Side-chain replacements in a nanobody against a molybdopterin synthase sulfur carrier subunit

The target was the sulfur carrier subunit of molybdopterin synthase from Halobacteria, a small protein that supplies sulfur for molybdenum cofactor synthesis.

Target sequence: MHVAFVTYATIRDSIGEKRLEREFESGTTVGAALTALADEYENLGPLLFDSDGDLRPNVNVLVDEENVRNGEGPATVLSDGATVSLAPGVAGGRR

Starting nanobody sequence: EVQLVESGGGLVQPGGSLTLSCAASGFTVSTSFMAWYRQAPGKKRELVAGILSSGTKVYMDSVKGRFTISRDNAKNSVYLQMNSLRAEDTAVYYCATILRDGPVVIFVWGQGTLVTVSS

Folding the sequences together gives this model.
Amino acid sequence: MHVAFVTYATIRDSIGEKRLEREFESGTTVGAALTALADEYENLGPLLFDSDGDLRPNVNVLVDEENVRNGEGPATVLSDGATVSLAPGVAGGRR
Amino acid sequence: EVQLVESGGGLVQPGGSLTLSCAASGFTVSTSFMAWYRQAPGKKRELVAGILSSGTKVYMDSVKGRFTISRDNAKNSVYLQMNSLRAEDTAVYYCATILRDGPVVIFVWGQGTLVTVSS
């Protein structure tokens, strides 16, 4: 199963790439995929998760343009060819 | 050869506690991603808690404050302390790690240990 990550702002800076692709086994959730990505890039974990291990409320995670918080959150199951967008939420509408 | 062996599951009353253990071989726990997943009957396998190579801990919302992931580097083992257990925590619990082959991320699973929370 192929998953593309598209990163923005400080998240992009922590990874050094706008877009990267990874392969996961079928049935992988977005939460599992993000933890694997944060394990690969050691500066990414603190940007995505707070000290309690929760996804930071100011981090936007979109699966195929839908914010996961509008659905099953981190338990959202990814499909082959899914695009996961990672952006810090900035009050004041930077976009 | 990477191997993970879970233990510590069992029957417990609501409000009770259990400690799950995962003994790892073929790699070093202290520098590896380690996680606990669970699968209840008729449900998808879900991440419960993780500890990243960096030491950062991750928890699903429903277990936060009740479950704690930790590792013991001397025993090359990972633990899940489960407190204030509820009926919805009933599941087979799996220890997991990942292997990487370029862009390919492969999850490696143990055999699972059953936790039943019942009055």

The site on the target comprised a strand from E21 to F24, a helix bearing T35, A36 and the acidic pair D39 and E40, and a stretch running from G45 and P46 through F49 to D54. Residues were numbered sequentially along each chain, without an antibody numbering scheme. All structures and effects on binding were computed predictions, not measurements. Each design was made from, and compared with, the best design up to that point, called the parent.

1. I98A, in CDR3, was predicted to weaken binding. In the parent, I98 rested against A36 of the target helix, whereas the alanine variant could not be placed reliably on the target. Alanine was probably too short to reach so small a partner. The starting design remained the parent.

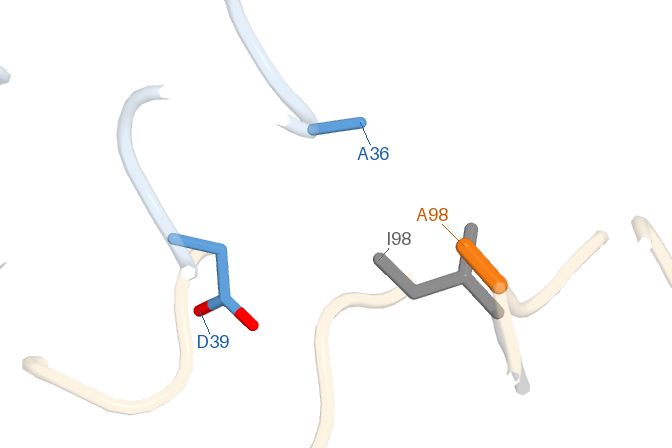
I98A near target A36 and D39, with the old side chain in gray, the new one in orange and target residues in blue. Throughout, dashed lines are the polar contacts of just the one model drawn; only those that persist from model to model count as bonds in the text.

2. The CDR3 replacement P103G was disfavored by the calculation. Proline had lain against target R22 and shared a backbone hydrogen bond with target E23, but no dependable complex emerged with glycine. Glycine can make the same backbone bond, so lost packing or greater loop flexibility was the likelier cause.

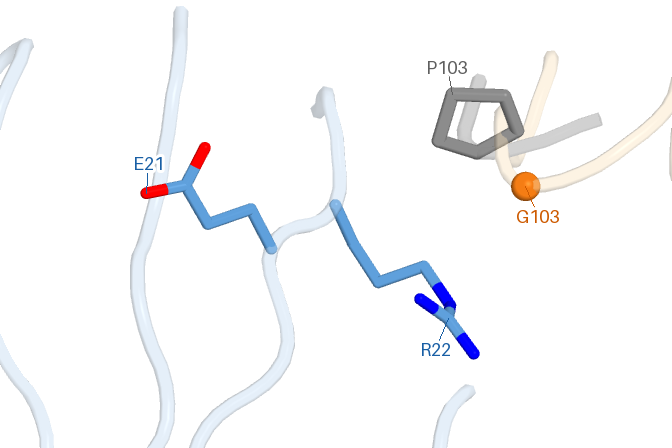
P103G beside target E21 and R22.

3. R100D and V104R, both in CDR3, together gave a predicted loss. R100 had formed salt bridges with target D39 and E40 and a hydrogen bond to the backbone of target A36, while V104 had touched target E23. The variant's placement was uncertain. Aspartate facing two carboxylates would plausibly be repelled, although its effect was not separated from that of V104R.

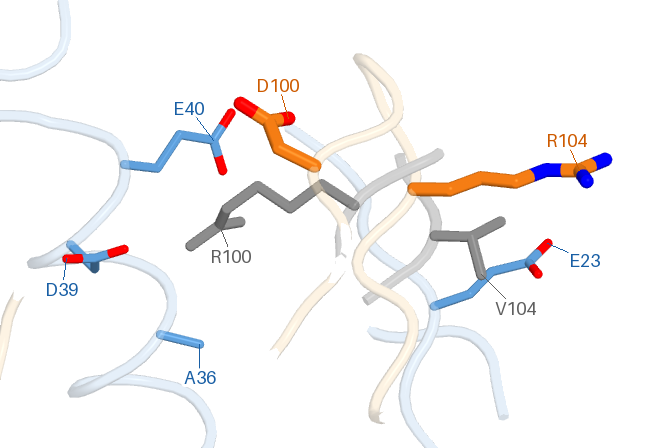
R100D and V104R with target E23, A36, D39 and E40.

4. F33Y in CDR1 and P103R in CDR3 were predicted to strengthen binding greatly. Tyrosine kept the ring's packing against target T35 and D39 and added a hydrogen bond to T35. Arginine preserved the contacts with target R22 and E23 and added a salt bridge to target E21. Each thus gained a polar interaction without surrendering an old contact, and this comparison could not divide the credit. Both were carried forward in the new parent.

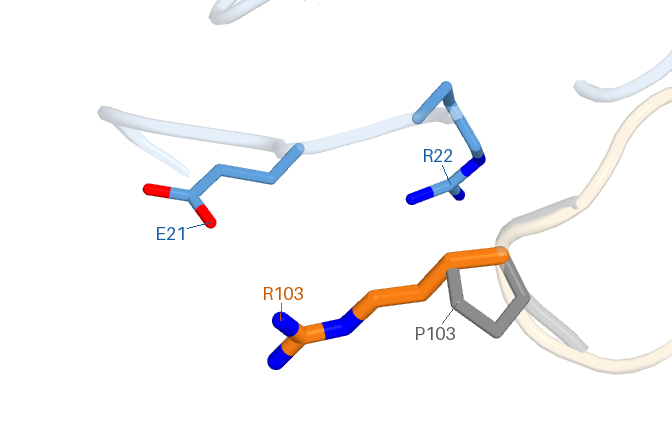
P103R beside target E21 and R22.

5. Combining K57T in CDR2 with R100Y produced a large predicted loss. K57 had only grazed target F49, D50 and G53, whereas R100 had paired with both D39 and E40 on the target helix. No reliable binding mode was found. Removal of those salt bridges seemed the more probable cause, though neither replacement was made alone.

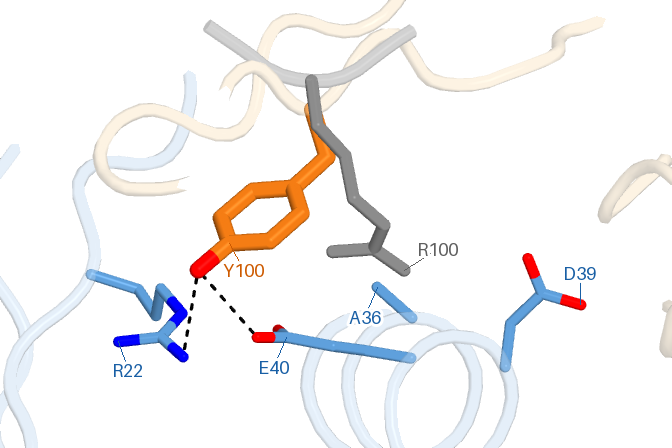
R100Y with target R22, A36, D39 and E40.

6. T56R, in CDR2, was expected to enhance affinity. Threonine had contacted target F49, while arginine lay against target G45 and P46 instead. Its longer side chain may have fitted this patch better, and its charge may have suited the acidic target, although it formed no salt bridge. This design became the parent.

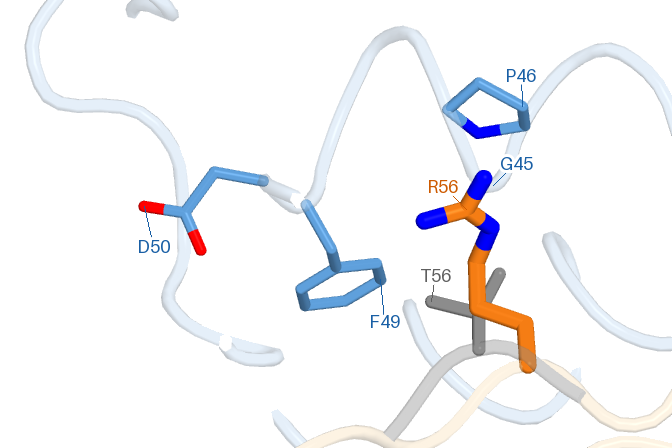
T56R among target G45, P46, F49 and D50.

7. R100L alone was predicted to be strongly deleterious. Leucine could supply neither the salt bridges to target D39 and E40 nor a side-chain hydrogen bond to the backbone of target A36, and the nanobody no longer had a well-defined position. This replacement isolated the importance of R100 and suggested that hydrophobic bulk could not substitute for a positive charge there.

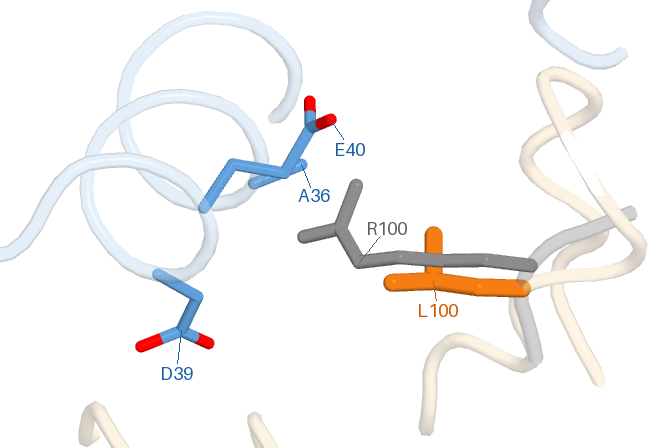
R100L facing target A36, D39 and E40.

8. The CDR2 pair S54T and V58Y was expected to reduce affinity. Threonine made fuller contact with target E42 than serine had, and tyrosine met target T35 and F49 just as valine had. These contacts did not explain the loss, and neither replacement was kept.

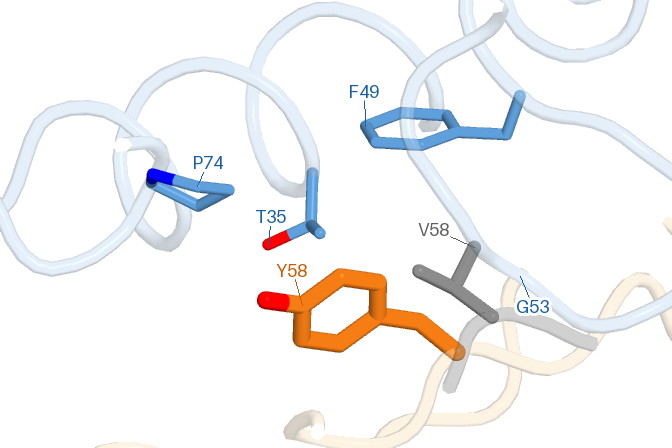
V58Y with target T35, F49, G53 and P74.

9. R56W with V58T was strongly disfavored by the calculation. Tryptophan spread over target P46, F49, D50 and S51 and hydrogen bonded to the D50 backbone, but threonine gave up valine's packing against target T35 and F49 and merely brushed target G53. Elsewhere, binder Y33 lost its hydrogen bond to target T35, binder Y37 its contact with target A32, and binder Y59 its backbone bond to target G53. The local gains apparently came at the expense of the wider fit.

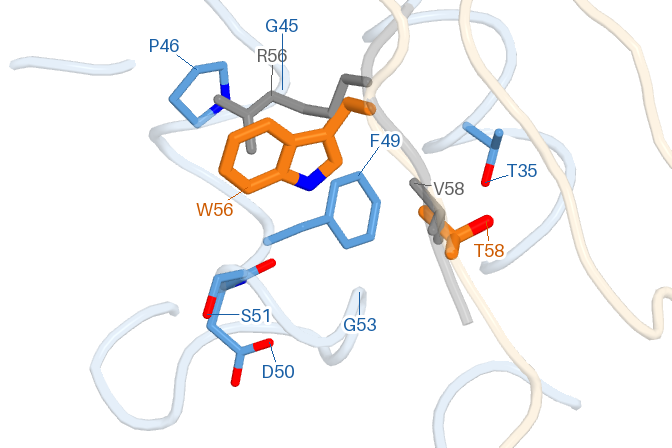
R56W and V58T with target T35, G45, P46, F49, D50, S51 and G53.

10. L52Y in CDR2, together with R100Y, was predicted to weaken binding sharply. L52 had sat against T35, A38 and D39 of the target helix, and the variant yielded no trustworthy complex. A larger ring might have crowded the helix, but losing R100 could have sufficed, so little could be concluded about position 52.

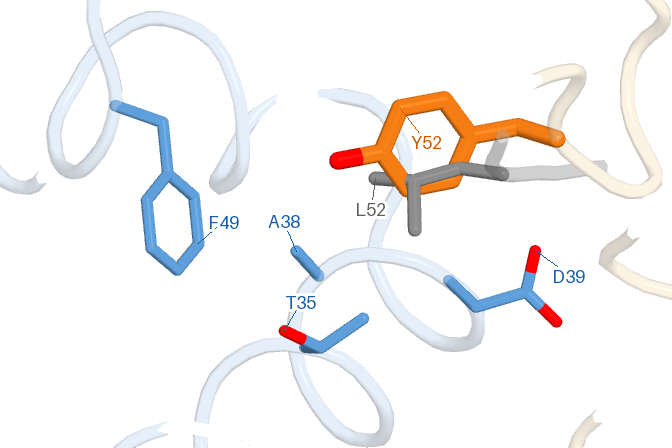
L52Y near target T35, A38, D39 and F49.

11. Y33L and R56K were predicted to be deleterious. Leucine still touched target T35 and D39 but lacked the hydrogen bond to T35. Lysine exchanged arginine's contacts at target G45 and P46 for packing against target F49 and hydrogen bonds to the F49 and D50 backbones, while binder V58 lost contact with target T35. The new bonds seemingly did not repay these losses.

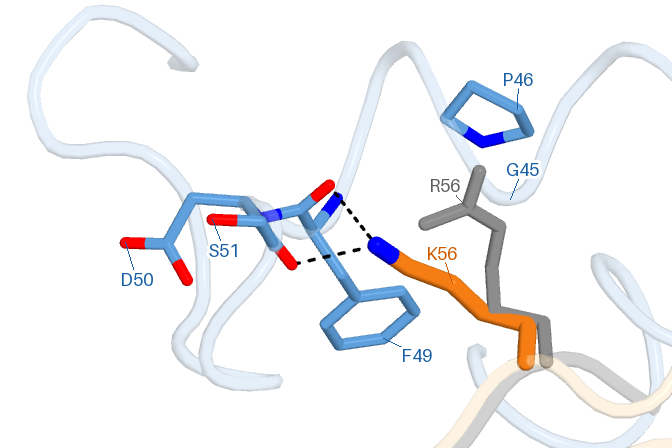
R56K among target G45, P46, F49, D50 and S51.

12. For V58L with R103D, the result was a predicted loss. Leucine retained valine's partners, target T35 and F49. Aspartate kept the backbone bond to target E23 and traded the salt bridge with target E21 for one with target R22. Binder F107 shifted from target E25 to F24 and A32, and binder L52 lost contact with target T35. The interface may have settled less favorably, but neither replacement could be singled out.

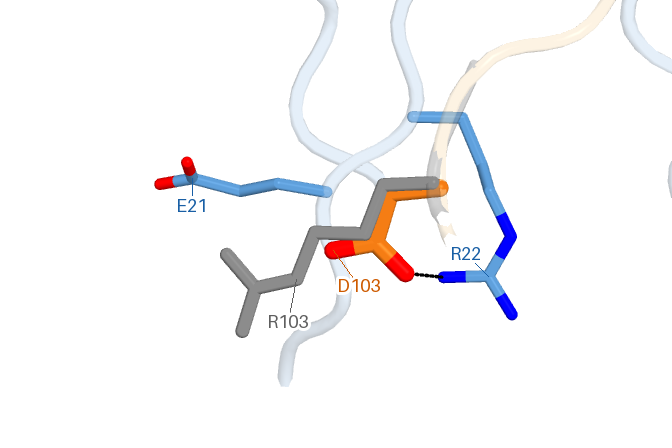
R103D beside target E21 and R22.

13. S53V and R56T, both in CDR2, were expected to reduce affinity greatly. S53 had hydrogen bonded to target D39 through both backbone and side chain, and R56 had covered target G45 and P46. The variant could not be positioned with confidence. Restoring T56 reversed the replacement of design 6, and valine probably added to the cost by offering a carboxylate a methyl group in place of a hydroxyl.

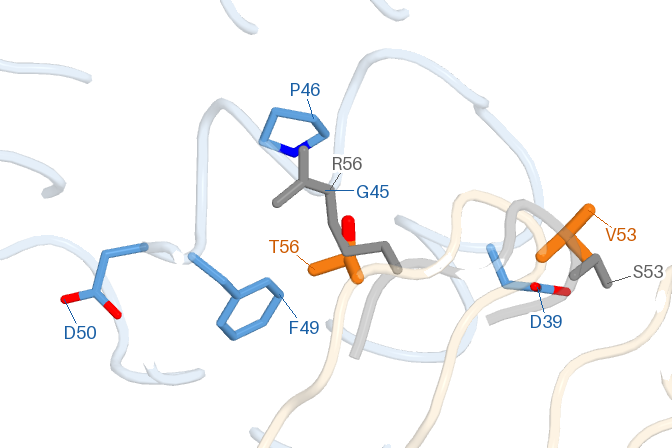
R56T and S53V with target D39, G45, P46, F49 and D50.

14. Pairing R56F with R100Y led to a large predicted loss. The two arginines had engaged target G45 and P46 and target D39 and E40, respectively, and no credible arrangement was obtained without them. As in designs 5 and 10, removal of R100 obscured any effect of the accompanying replacement.

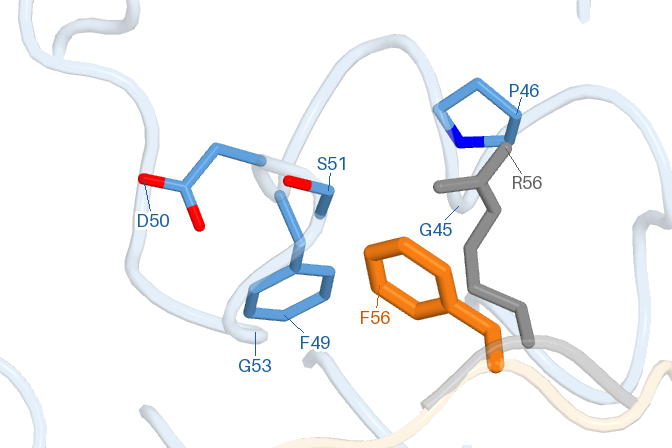
R56F among target G45, P46, F49, D50, S51 and G53.

15. S54R with R100Y was predicted to be highly deleterious. S54 had scarcely reached target E42, and the variant's contacts could not be assigned reliably. Net charge was unchanged, which suggested that an arginine at the rim could not stand in for one directed at target D39 and E40.

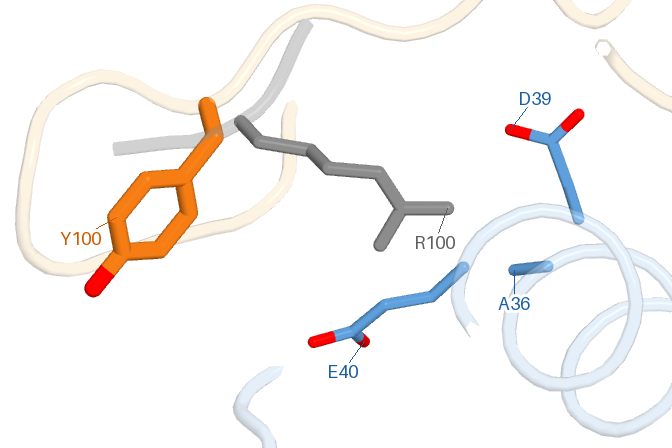
R100Y near target A36, D39 and E40, with the variant superimposed on the earlier design's pose.

16. The calculation for Y33L with S53L strongly disfavored the pair. The replacements removed two hydroxyl groups that had bonded to target T35 and D39, respectively, and the binding mode became uncertain. Design 11 had kept a defined complex despite Y33L, so suspicion fell on the loss of S53, a feature shared with design 13.

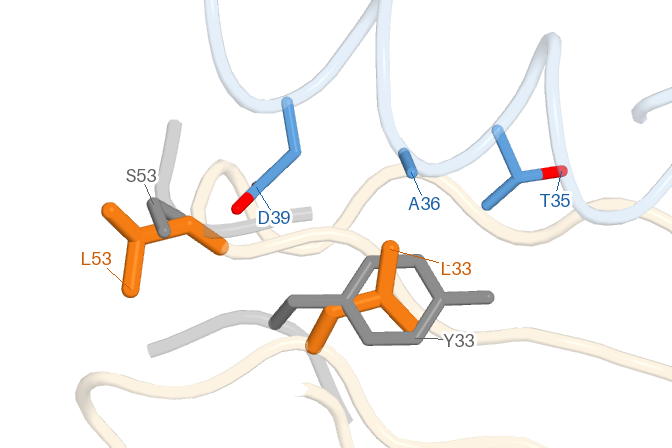
Y33L and S53L with target T35, A36 and D39.

17. R56L and V104F were predicted to be neutral together. Leucine touched target G45 and F49 in place of G45 and P46, phenylalanine kept valine's contact with target E23, and binder V105 gained one with target R22. Unless opposing effects cancelled, position 56 did not require a charge and position 104 had room for a ring. The parent was retained.

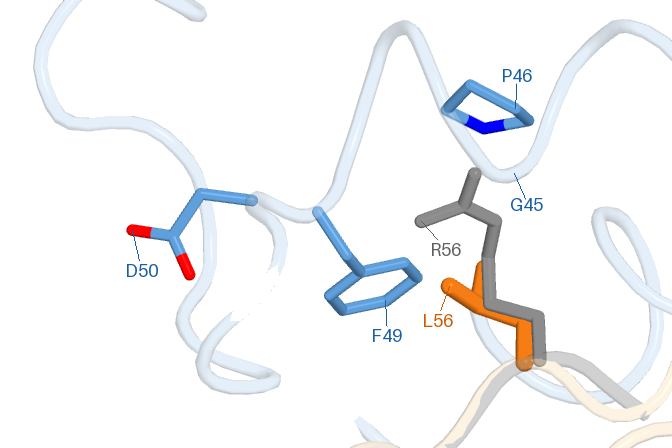
R56L among target G45, P46, F49 and D50.

18. The reversion R103P left predicted binding about the same. Proline gave up the salt bridge to target E21 but maintained the packing against target R22 and the backbone bond to target E23. The bridge therefore appeared dispensable, pointing to F33Y as the likely main source of the gain in design 4. The parent kept R103.

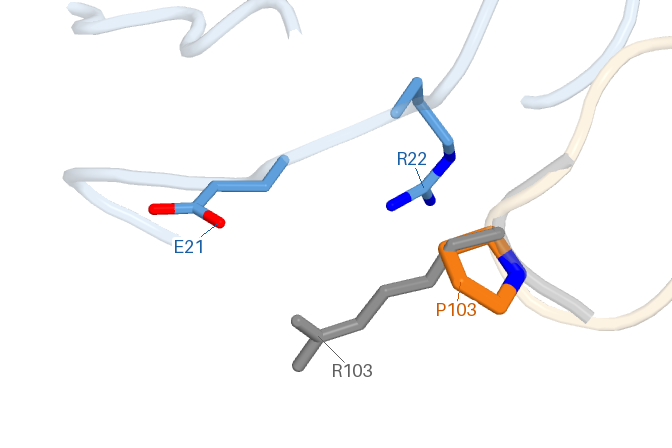
R103P beside target E21 and R22.

19. The adjacent replacements R56Q and K57I were predicted to be beneficial. Glutamine preserved the packing against target G45 and P46 and added hydrogen bonds to the backbones of target G45 and F49. Isoleucine, like lysine, hardly touched target G53. Binder M60 gained contact with target P74, while binder L52 lost its contact with target D39. The amide's combination of packing and hydrogen bonding was a plausible explanation, though K57I may also have contributed. Both replacements were kept.

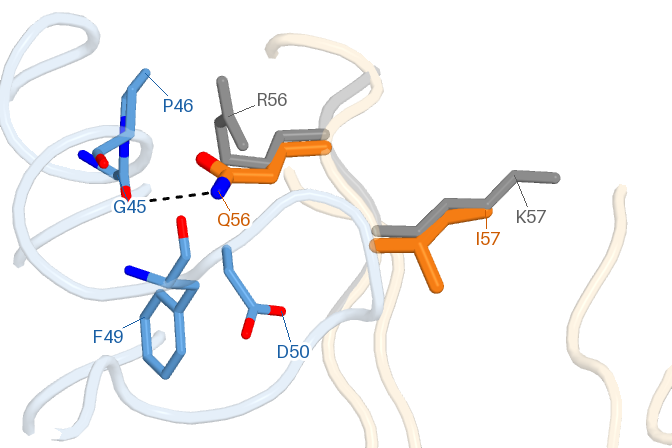
R56Q and K57I with target G45, P46, F49 and D50.

Design 19 was the best overall, differing from the start by F33Y, T56Q, K57I and P103R. It represented a large predicted gain over the starting nanobody, and its interface was modelled with moderate confidence.

Final sequence: EVQLVESGGGLVQPGGSLTLSCAASGFTVSTSYMAWYRQAPGKKRELVAGILSSGQIVYMDSVKGRFTISRDNAKNSVYLQMNSLRAEDTAVYYCATILRDGRVVIFVWGQGTLVTVSS

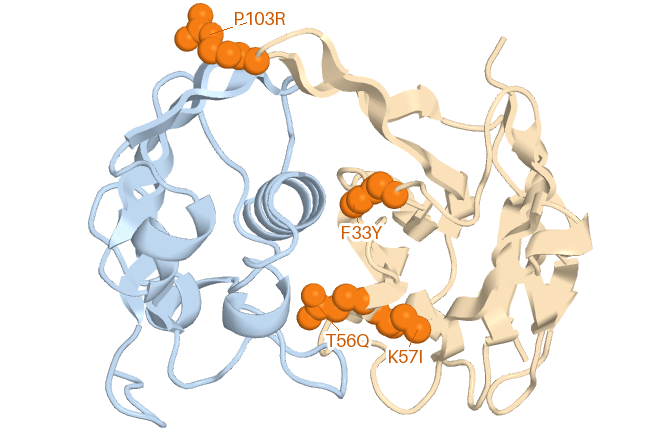
The whole final complex, with the target in pale blue, the binder in pale orange and side chains that differ from the start as orange spheres.

Taken together, the predictions favored a binder that satisfied the polar groups of the target helix. This meant arginine at binder position 100 for target D39 and E40, tyrosine at 33 for target T35, and probably serine at 53 for target D39, supported by isoleucine at 98 against target A36. Along the target strand, binder positions 103 and 105 made backbone bonds to E23, and either proline or arginine served at 103. At binder position 56, the preferred design used glutamine to bond to the target backbone while staying against G45 and P46.

The clearest changes to avoid, by these calculations, were removing binder R100, shortening I98 to alanine and placing glycine at 103. Hydrophobic residues at 53 and departures from valine at 58 were also disfavored, although they were only examined alongside other replacements. New contacts were generally favored when the existing hydrogen bonds and salt bridges to the target helix, and the packing around T35, were preserved.